User: A phenylalanine on a loop sits beside a largely hydrophobic, helical site on my target, a nucleotide diphospho-sugar-binding domain-containing protein from the Bacillus subtilis group.

Target: PTFAMNEEFLKEMMGTYMRGSFEDSPHYESYKQLAETLNTDFQAGIKKPFDVFSSEGDLTIVFTSREFQPMAEQFGDQYVFVGPSITERAGNNDFPFEQIDNENVLFISMGTIFNNQKQFFNQCLEVCKDFDGKIVLSIGKNIKANELNDIPENFIVRPYVPQLEILKRASLFVTHGGMNSTSEGLYFETPLVVIPMGADQFAVGNQVEKIGAGKVLKKEQLSESLLKETIQEVMNNPVYAEKAKDIGQSLKAAGGSKKAADSILEVVKHKTQSANA

Starting 71-residue minibinder: MSFFEEHRENLEGVLEELIKRLKEKFPDLDEESQEVLAEVEDALARGSVNPGSYMKVFFVPLRSFLRRLRR

The two are predicted to dock like this:
């Protein structure tokens, strides 16, 4: 799960601050004066401007829902589950949405660099060439489309695509299982085929499979027949889409960035009131 | 990859909502606070926010709550 106010983020904030980009701001002296005022007038004990946010257990924002979080019962009240911060973005307006509107859409994006990318993309071309619908394949920067086998006519192959807009239209999303991509897919109620490549993707994929919103394919077991069989299973069994819908609704209902912002401001308010006491 | 870059979209969404909520909660922000929020809004629009942008925004509610306590 993602934490907005964890120790690692605080270190990055301090690093940016210490590099002087903030010290060059016309507002820097005002911020120094604020910290001095808190120490002088309220005996807050603030040694650095950022200490007001450093107390353990005050608040942790989690960018998922309790329904998707593994072992959610282990997370107490200081954990606020808000779902992903999904906002409309100025998109890549070069994408030919007219080719996928009113189509059955299969979206493939692995979201990261991994060994044997060309082999994987060529497997996707072969497996999905007879798919009754359109395939959107995002291949990133490291492989050019002309390095792949012949691209079937039902494919749209790009280095980058407007992923959120594609997911609004997609019937299935083949992903590496990064938390951001998985959250976006489930938010738009799209069932998943997860092919983990490393890091936390295994845990994310396992949770997707456990809740029934998709299936996991292990990369060492990957073959054209298994990929085809798995895509067909997830696409044709409506239980996967039903569970993806349930989780998507929980992500939307979690409160989003509005709830995160309100929670943060309440902590700030509480800390200034405590310093006054 | 840094924590901020790994979670950039989530964190930018929260930052945008923080600014919105600050304007709603503190309609009488002083000129310096208004300038800080405008600076960060411009950075959001350009895609140039960083962890320091968060720090700038966090001082606005601290400043506002402190002013209320001193009154």
């Amino acid at each position: 799960p993602t934490f907005a106010m964890n120790e690692e983020f605080l270190k990055e904030m301090m690093g940016t601050y210490m590099r002087g980009s903030f010290e060059d701001s016309p507002h820097y002296e005002s911020y120094k004066q604020l910290a001095e005022t808190l120490n002088t007038d309220f005996q807050a004990g603030i040694k650095k401007p950022f200490d007001v946010f450093s107390s353990e257990g005050d608040l942790t924002i989690v960018f998922t829902s309790r329904e998707f979080q593994p072992m959610a019962e282990q997370f107490g009240d200081q954990y606020v589950f808000v779902g992903p911060s999904i906002t409309e973005r100025a998109g890549n307006n070069d994408f030919p949405f007219e080719q996928i509107d009113n189509e059955n859409v299969l979206f493939i994006s692995m979201g990261t660099i991994f060994n044997n990318q060309k082999q994987f993309f060529n497997q996707c071309l072969e497996v999905c060439k007879d798919f009754d619908g359109k395939i959107v394949l995002s291949i990133g920067k490291n492989i050019k489309a002309n390095e792949l086998n012949d691209i079937p006519e039902n494919f749209i192959v790009r280095p980058y695509v407007p992923q959120l807009e594609i997911l609004k239209r997609a019937s299935l999303f083949v992903t590496h299982g990064g938390m951001n991509s998985t959250s976006e897919g489930l938010y738009f109620e799209t069932p998943l085929v997860v092919i983990p490549m490393g890091a936390d993707q295994f845990a994310v994929g396992n949770q997707v499979e456990k809740i029934g919103a998709g299936k996991v394919l292990k990369k060492e077991q990957l073959s054209e027949s298994l990929l085809k069989e798995t895509i067909q299973e997830v696409m044709n069994n409506p239980v996967y889409a039903e569970k993806a819908k349930d989780i998507g609704q929980s992500l939307k209902a979690a409160g989003g960035s509005k709830k995160a912002a309100d929670s943060i401001l309440e902590v700030v308010k509480h800390k200034t009131q405590s310093a006054n006491a | 990859m840094s924590f901020f870059e790994e979670h950039r979209e989530n964190l930018e969404g929260v930052l945008e909502e923080l600014i919105k909520r600050l304007k709603e909660k503190f309609p009488d922000l002083d000129e310096e606070s208004q300038e800080v929020l405008a600076e960060v809004e411009d950075a959001l629009a350009r895609g140039s926010v960083n962890p320091g942008s968060y720090m700038k925004v966090f001082f606005v509610p601290l400043r506002s709550f402190l002013r209320r306590l001193r009154r």

What evidence is there for comparing mutations?

Reply: Every structure and every effect on binding here comes from computation, not experiment.

User: Binder Met55, in helix 3, rests on target Met13 and Phe50. Is the binder improved by Met55→Tyr?

Reply: It appears not; predicted binding worsens. No reliable pose emerges, though a rigid, hydroxyl-bearing ring may fit poorly here.

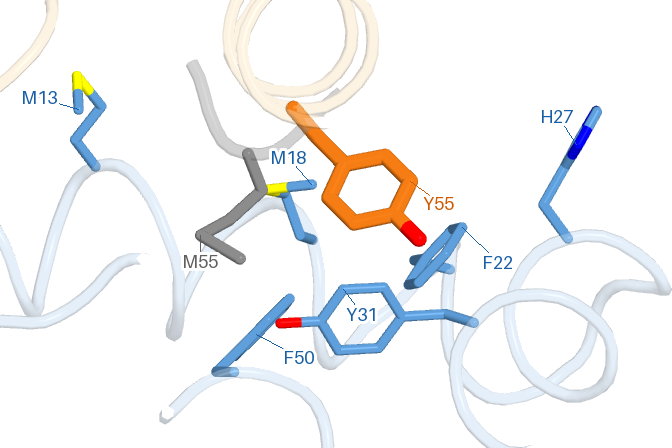
Met55→Tyr near target Met13 and Phe50, with the old side chain gray, the new orange and target residues blue. Each close-up shows one of several predicted models, with close polar atoms joined by dashes; the text counts only contacts that most of the models share.

User: Binder Asn10, in helix 1, touches target Phe63, that loop phenylalanine, and hydrogen-bonds to Ser85. Would Asn10→Ile strengthen the grip?

Reply: No, the modelled grip weakens. Placement is uncertain, but isoleucine's side chain cannot hydrogen-bond, which may matter.

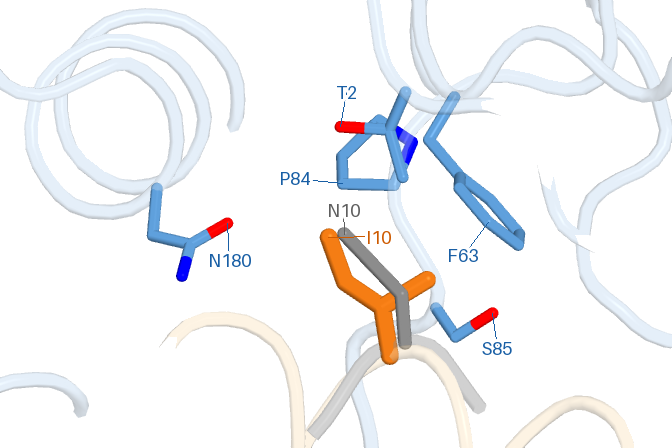
Asn10→Ile, overlaid on the earlier pose, near target Phe63 and Ser85.

User: Binder Arg63, in helix 3, hydrogen-bonds to target Ser30 and touches Leu34. Tell me whether Arg63→Lys gains or loses affinity.

Reply: It gains predicted affinity and becomes the incumbent, the design to beat. Lysine only grazes Leu34, while binder Asn10 settles against target Ser85. These contacts don't readily explain the gain.

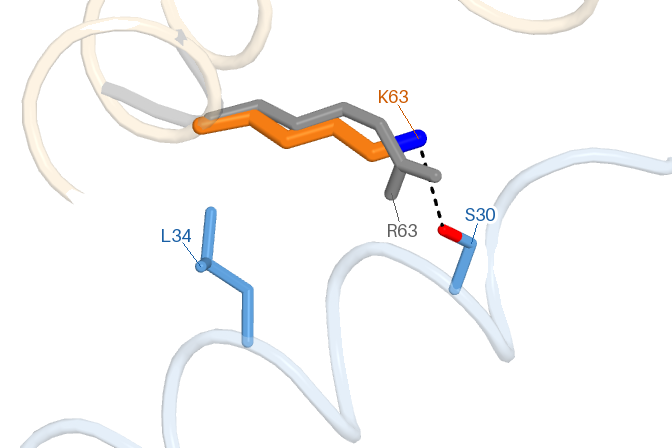
Arg63→Lys beside target Ser30 and Leu34.

User: Binder Val36, in helix 2, touches target His27; Pro61, in helix 3, meets target Leu265 and Val268. Do Val36→Ile and Pro61→Ile strengthen or weaken the complex?

Reply: They strengthen the modelled complex, and both carry forward. Ile36 meets target Leu34, and Ile61 keeps proline's partners. Replacing proline may steady the helix, but neither mutation is tested alone.

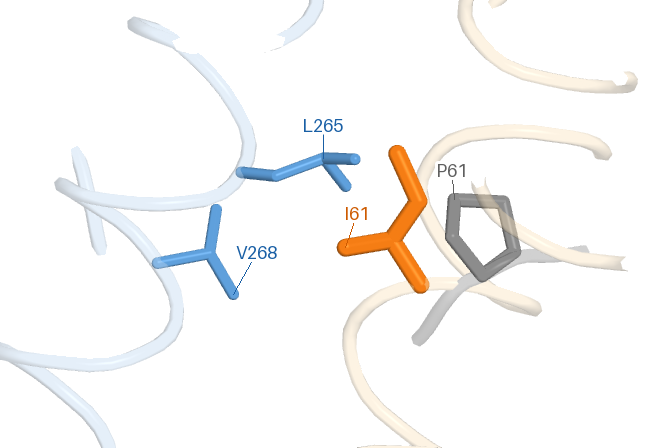
Pro61→Ile beside target Leu265 and Val268.

User: Is the binder improved by Ile61→Met, at that same contact with target Leu265 and Val268?

Reply: It appears not; predicted binding hardly changes, so isoleucine stays. Methionine also reaches target Ile264, while other contacts shift. Either hydrophobic chain seems adequate.

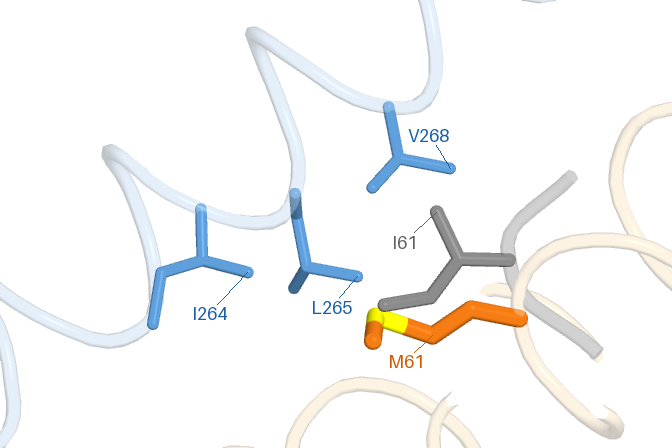
Ile61→Met beside target Ile264, Leu265 and Val268.

User: Binder Leu22, in helix 1, has no lasting target contact; Leu69, in helix 3, touches target Thr272, Gln273 and Asn276. Would Leu22→Arg with Leu69→Val strengthen the grip?

Reply: No, the predicted grip weakens. Arg22 finds no partner, and Val69 loses Gln273. Shorter reach or the added charge could be responsible.

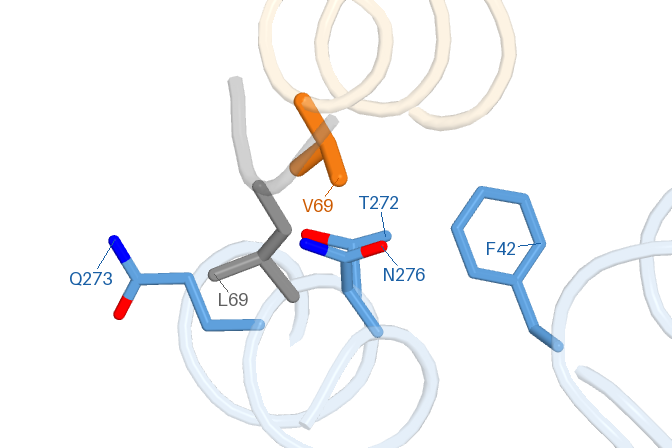
Leu69→Val near target Thr272, Gln273 and Asn276.

User: Binder Leu22 thus remains unengaged, and Ile61 lies against target Leu265 and Val268. Does Leu22→Tyr with Ile61→Thr gain or lose affinity?

Reply: It loses a great deal of predicted affinity, with no dependable pose. Polar threonine probably suits that greasy patch poorly, though tyrosine may contribute.

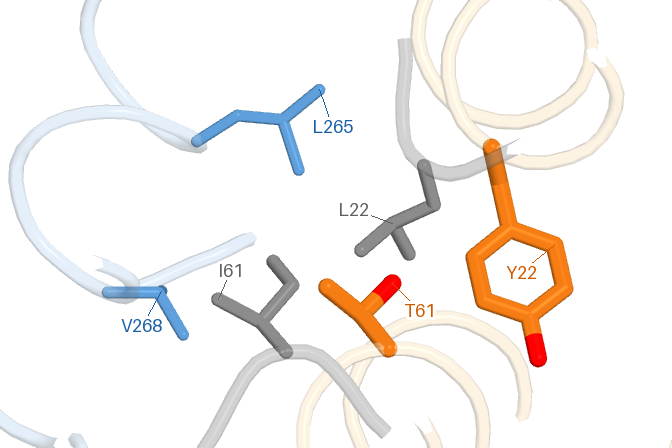
Ile61→Thr and Leu22→Tyr, with target Leu265 and Val268.

User: Binder Tyr54, in helix 3, lacks a steady partner in the incumbent. Does Tyr54→Phe strengthen or weaken the complex?

Reply: It strengthens the computed complex and is kept. Phe54 nestles against target Met5 and Phe9. Removing the hydroxyl likely makes the ring easier to bury among nonpolar neighbours.

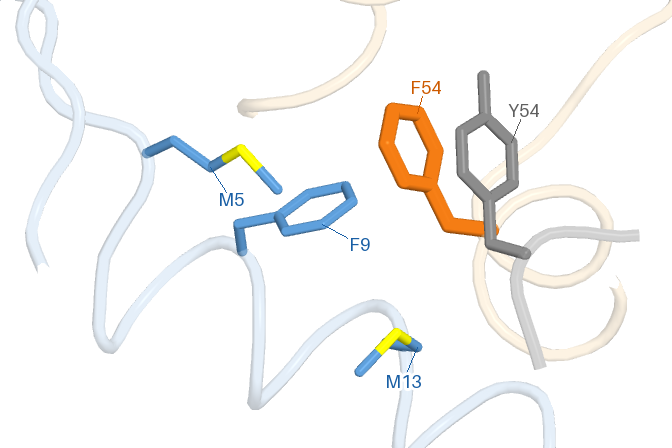
Tyr54→Phe near target Met5, Phe9 and Met13.

User: Binder Ile36 now touches target His27; Phe59, in helix 3, meets target Tyr31, Leu34 and Phe50. Is the binder improved by Ile36→Leu with Phe59→Ile?

Reply: It appears so in the predictions, making this the incumbent. Leu36 only brushes His27, while Ile59 contacts His27, Tyr31 and Leu34. A smaller side chain may fit that target helix better, but the credit can't be divided.

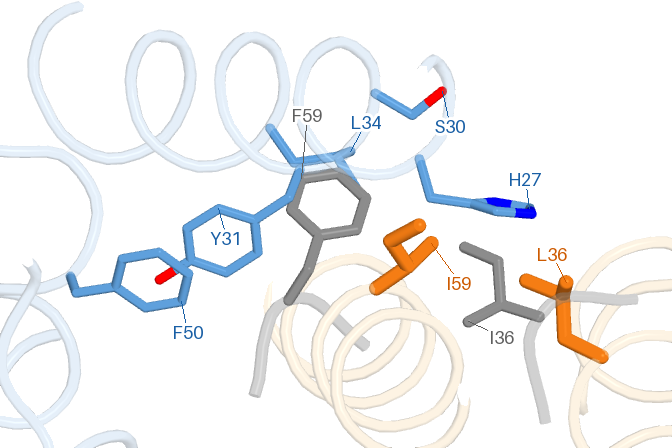
Phe59→Ile and Ile36→Leu near target His27, Tyr31 and Leu34.

User: Binder Phe3, in helix 1, touches target Thr2, Phe9 and Met13; Met55 now meets target Met14, His27, Tyr28, Tyr31 and Phe50. Would Phe3→Tyr with Met55→Ile strengthen the grip?

Reply: No, predicted binding stays roughly where it was, and neither is kept. Tyr3 disengages, and Ile55 touches target Phe22 and His27. Why the lost packing costs so little is unclear.

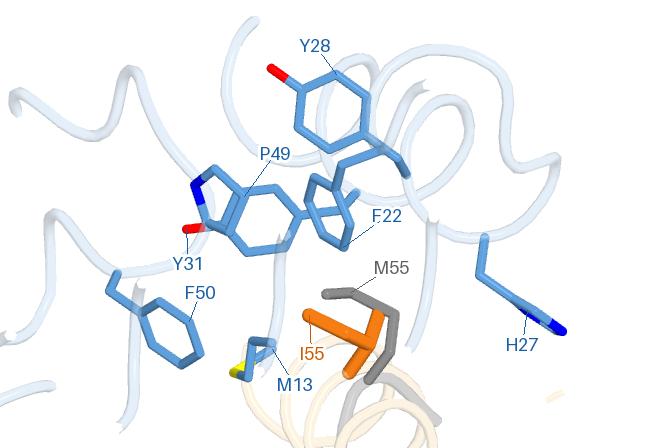
Met55→Ile near target Phe22, His27 and Phe50.

User: Binder Glu6, in helix 1, makes a backbone hydrogen bond to target Asn180; Phe58, in helix 3, sits among target Met5, Tyr31, Phe50 and Phe53. Tell me whether Glu6→Leu with Phe58→Met gains or loses affinity.

Reply: It loses predicted affinity. Leu6 holds no contact, and Met58 touches target Phe53 and Ile264. Losing either the aromatic packing or the hydrogen bond could explain it.

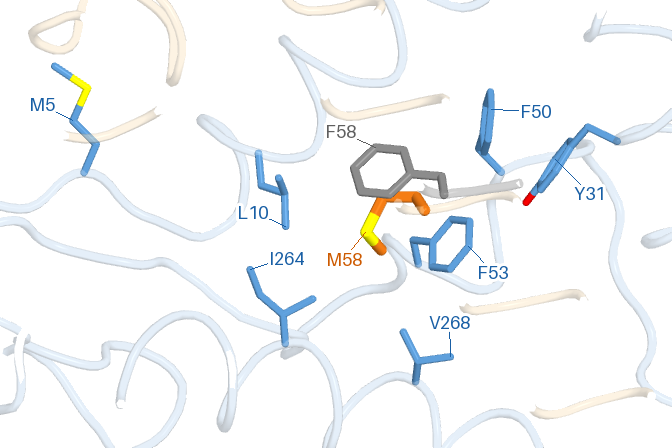
Phe58→Met among target Tyr31, Phe50, Phe53 and Ile264.

User: Binder Leu18, in helix 1, lies against target Ala261, Ile264 and Leu265; Phe54 now touches target Phe3. Do Leu18→Asn and Phe54→Met strengthen or weaken the complex?

Reply: They weaken the predicted complex greatly, leaving no trustworthy pose. An amide facing a hydrophobic patch is plausibly costly, as may be losing the ring.

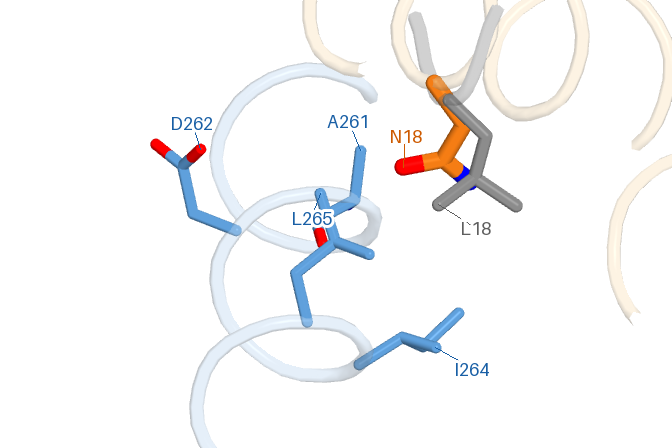
Leu18→Asn, overlaid on the earlier pose, near target Ala261, Ile264 and Leu265.

User: Binder Leu62, in helix 3, contacts target Tyr31, Leu34, Ala35 and Val52. Is the binder improved by Leu62→Phe?

Reply: It appears not; computed binding is similar, so leucine stays. The ring keeps Leu34 and Val52 and trades the others for target Phe53, Val268 and Thr272, apparently an even exchange.

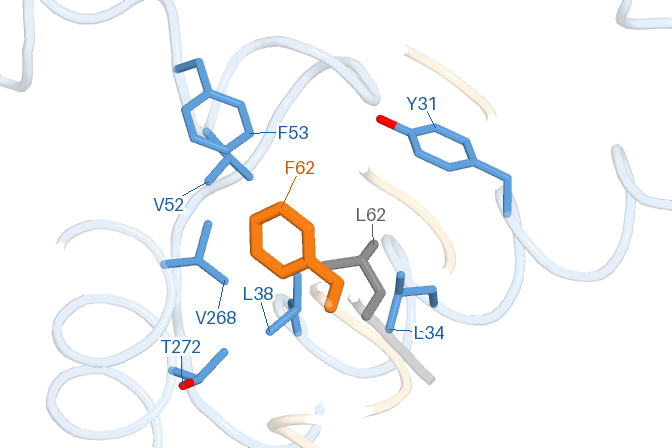
Leu62→Phe among target Leu34, Val52, Phe53 and Val268.

User: Binder Leu62 retains that pocket, and Asn10 touches target Phe63 while bonding to Ser85's backbone. Would Asn10→Asp with Leu62→Gly strengthen the grip?

Reply: No, the predicted grip weakens sharply. Asp10 keeps those contacts and adds a hydrogen bond to Ser85, whereas Gly62 loses its packing. An emptied pocket and a looser helix seem likely causes, though the new charge may also hurt.

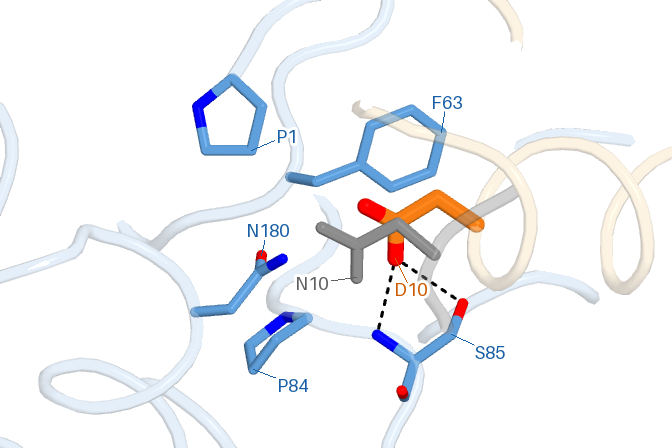
Asn10→Asp near target Phe63 and Ser85.

User: Binder Phe65, in helix 3, leans on target Val268 and Lys269. Does Phe65→Tyr gain or lose affinity?

Reply: It loses predicted affinity. Tyrosine keeps both partners and adds target Thr272, so local contacts don't explain it. Elsewhere, binder Asn50 loses its hydrogen bond to target Tyr17.

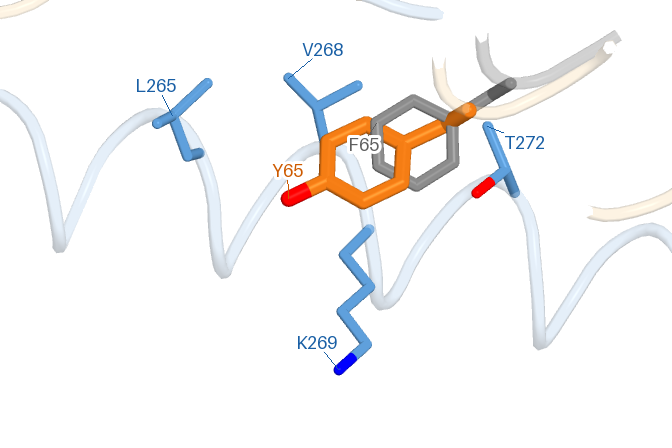
Phe65→Tyr beside target Val268, Lys269 and Thr272.

User: Binder Asn10 still meets target Phe63 and Ser85. Does Asn10→Tyr strengthen or weaken the complex?

Reply: It weakens the modelled complex greatly. Tyrosine keeps Phe63 and reaches target Val82, Gly256 and Ser257, bonding to Gly256's backbone instead of Ser85's. Binder Glu6 and Glu9 lose their links to target Asn180 and Arg89, suggesting that the bulk displaces helix 1.

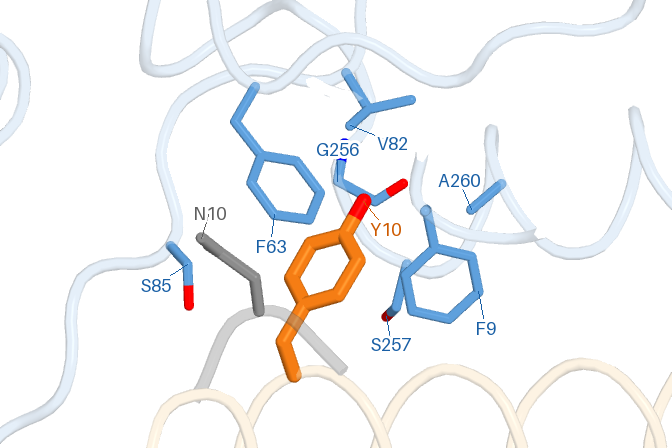
Asn10→Tyr near target Phe63, Ser85 and Gly256.

User: Which design comes out best?

Reply: The incumbent carrying Val36→Leu, Tyr54→Phe, Phe59→Ile, Pro61→Ile and Arg63→Lys. It is predicted to bind far better than the start, with a confidently modelled interface.

Its sequence: MSFFEEHRENLEGVLEELIKRLKEKFPDLDEESQELLAEVEDALARGSVNPGSFMKVFIVILKSFLRRLRR

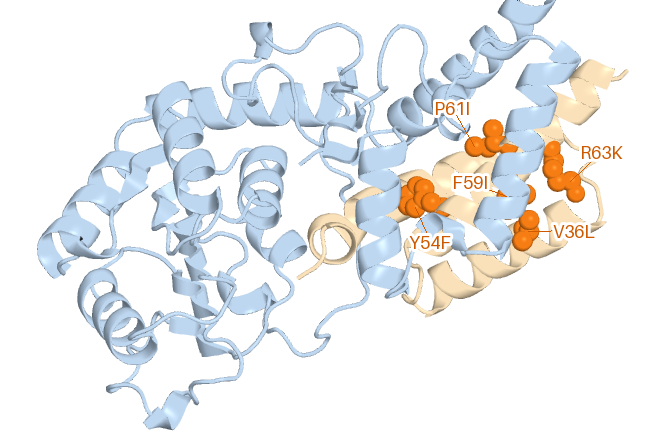
The final complex, target pale blue and binder pale orange, with side chains that differ from the start as orange spheres.

User: What does this target want from a binder?

Reply: The predictions favor a hydrophobic face on binder helices 1 and 3. Met55, Phe58, Ile59 and Leu62 cover the patch around target Tyr31, while binder Leu18, Ile61 and Phe65 follow the target helix bearing Leu265 and Val268. Binder position 61 accepts isoleucine or methionine, and 62 leucine or phenylalanine. At the polar edges, the predictions favor a compact hydrogen-bonding asparagine at 10, beside target Phe63 and Ser85, and lysine over arginine at 63.

They prefer phenylalanine to tyrosine at binder positions 54 and 65, and disfavor tyrosine at 55 and isoleucine or tyrosine at 10. Polar residues at 18 or 61 and glycine at 62 also look risky, though that evidence comes only from paired mutations.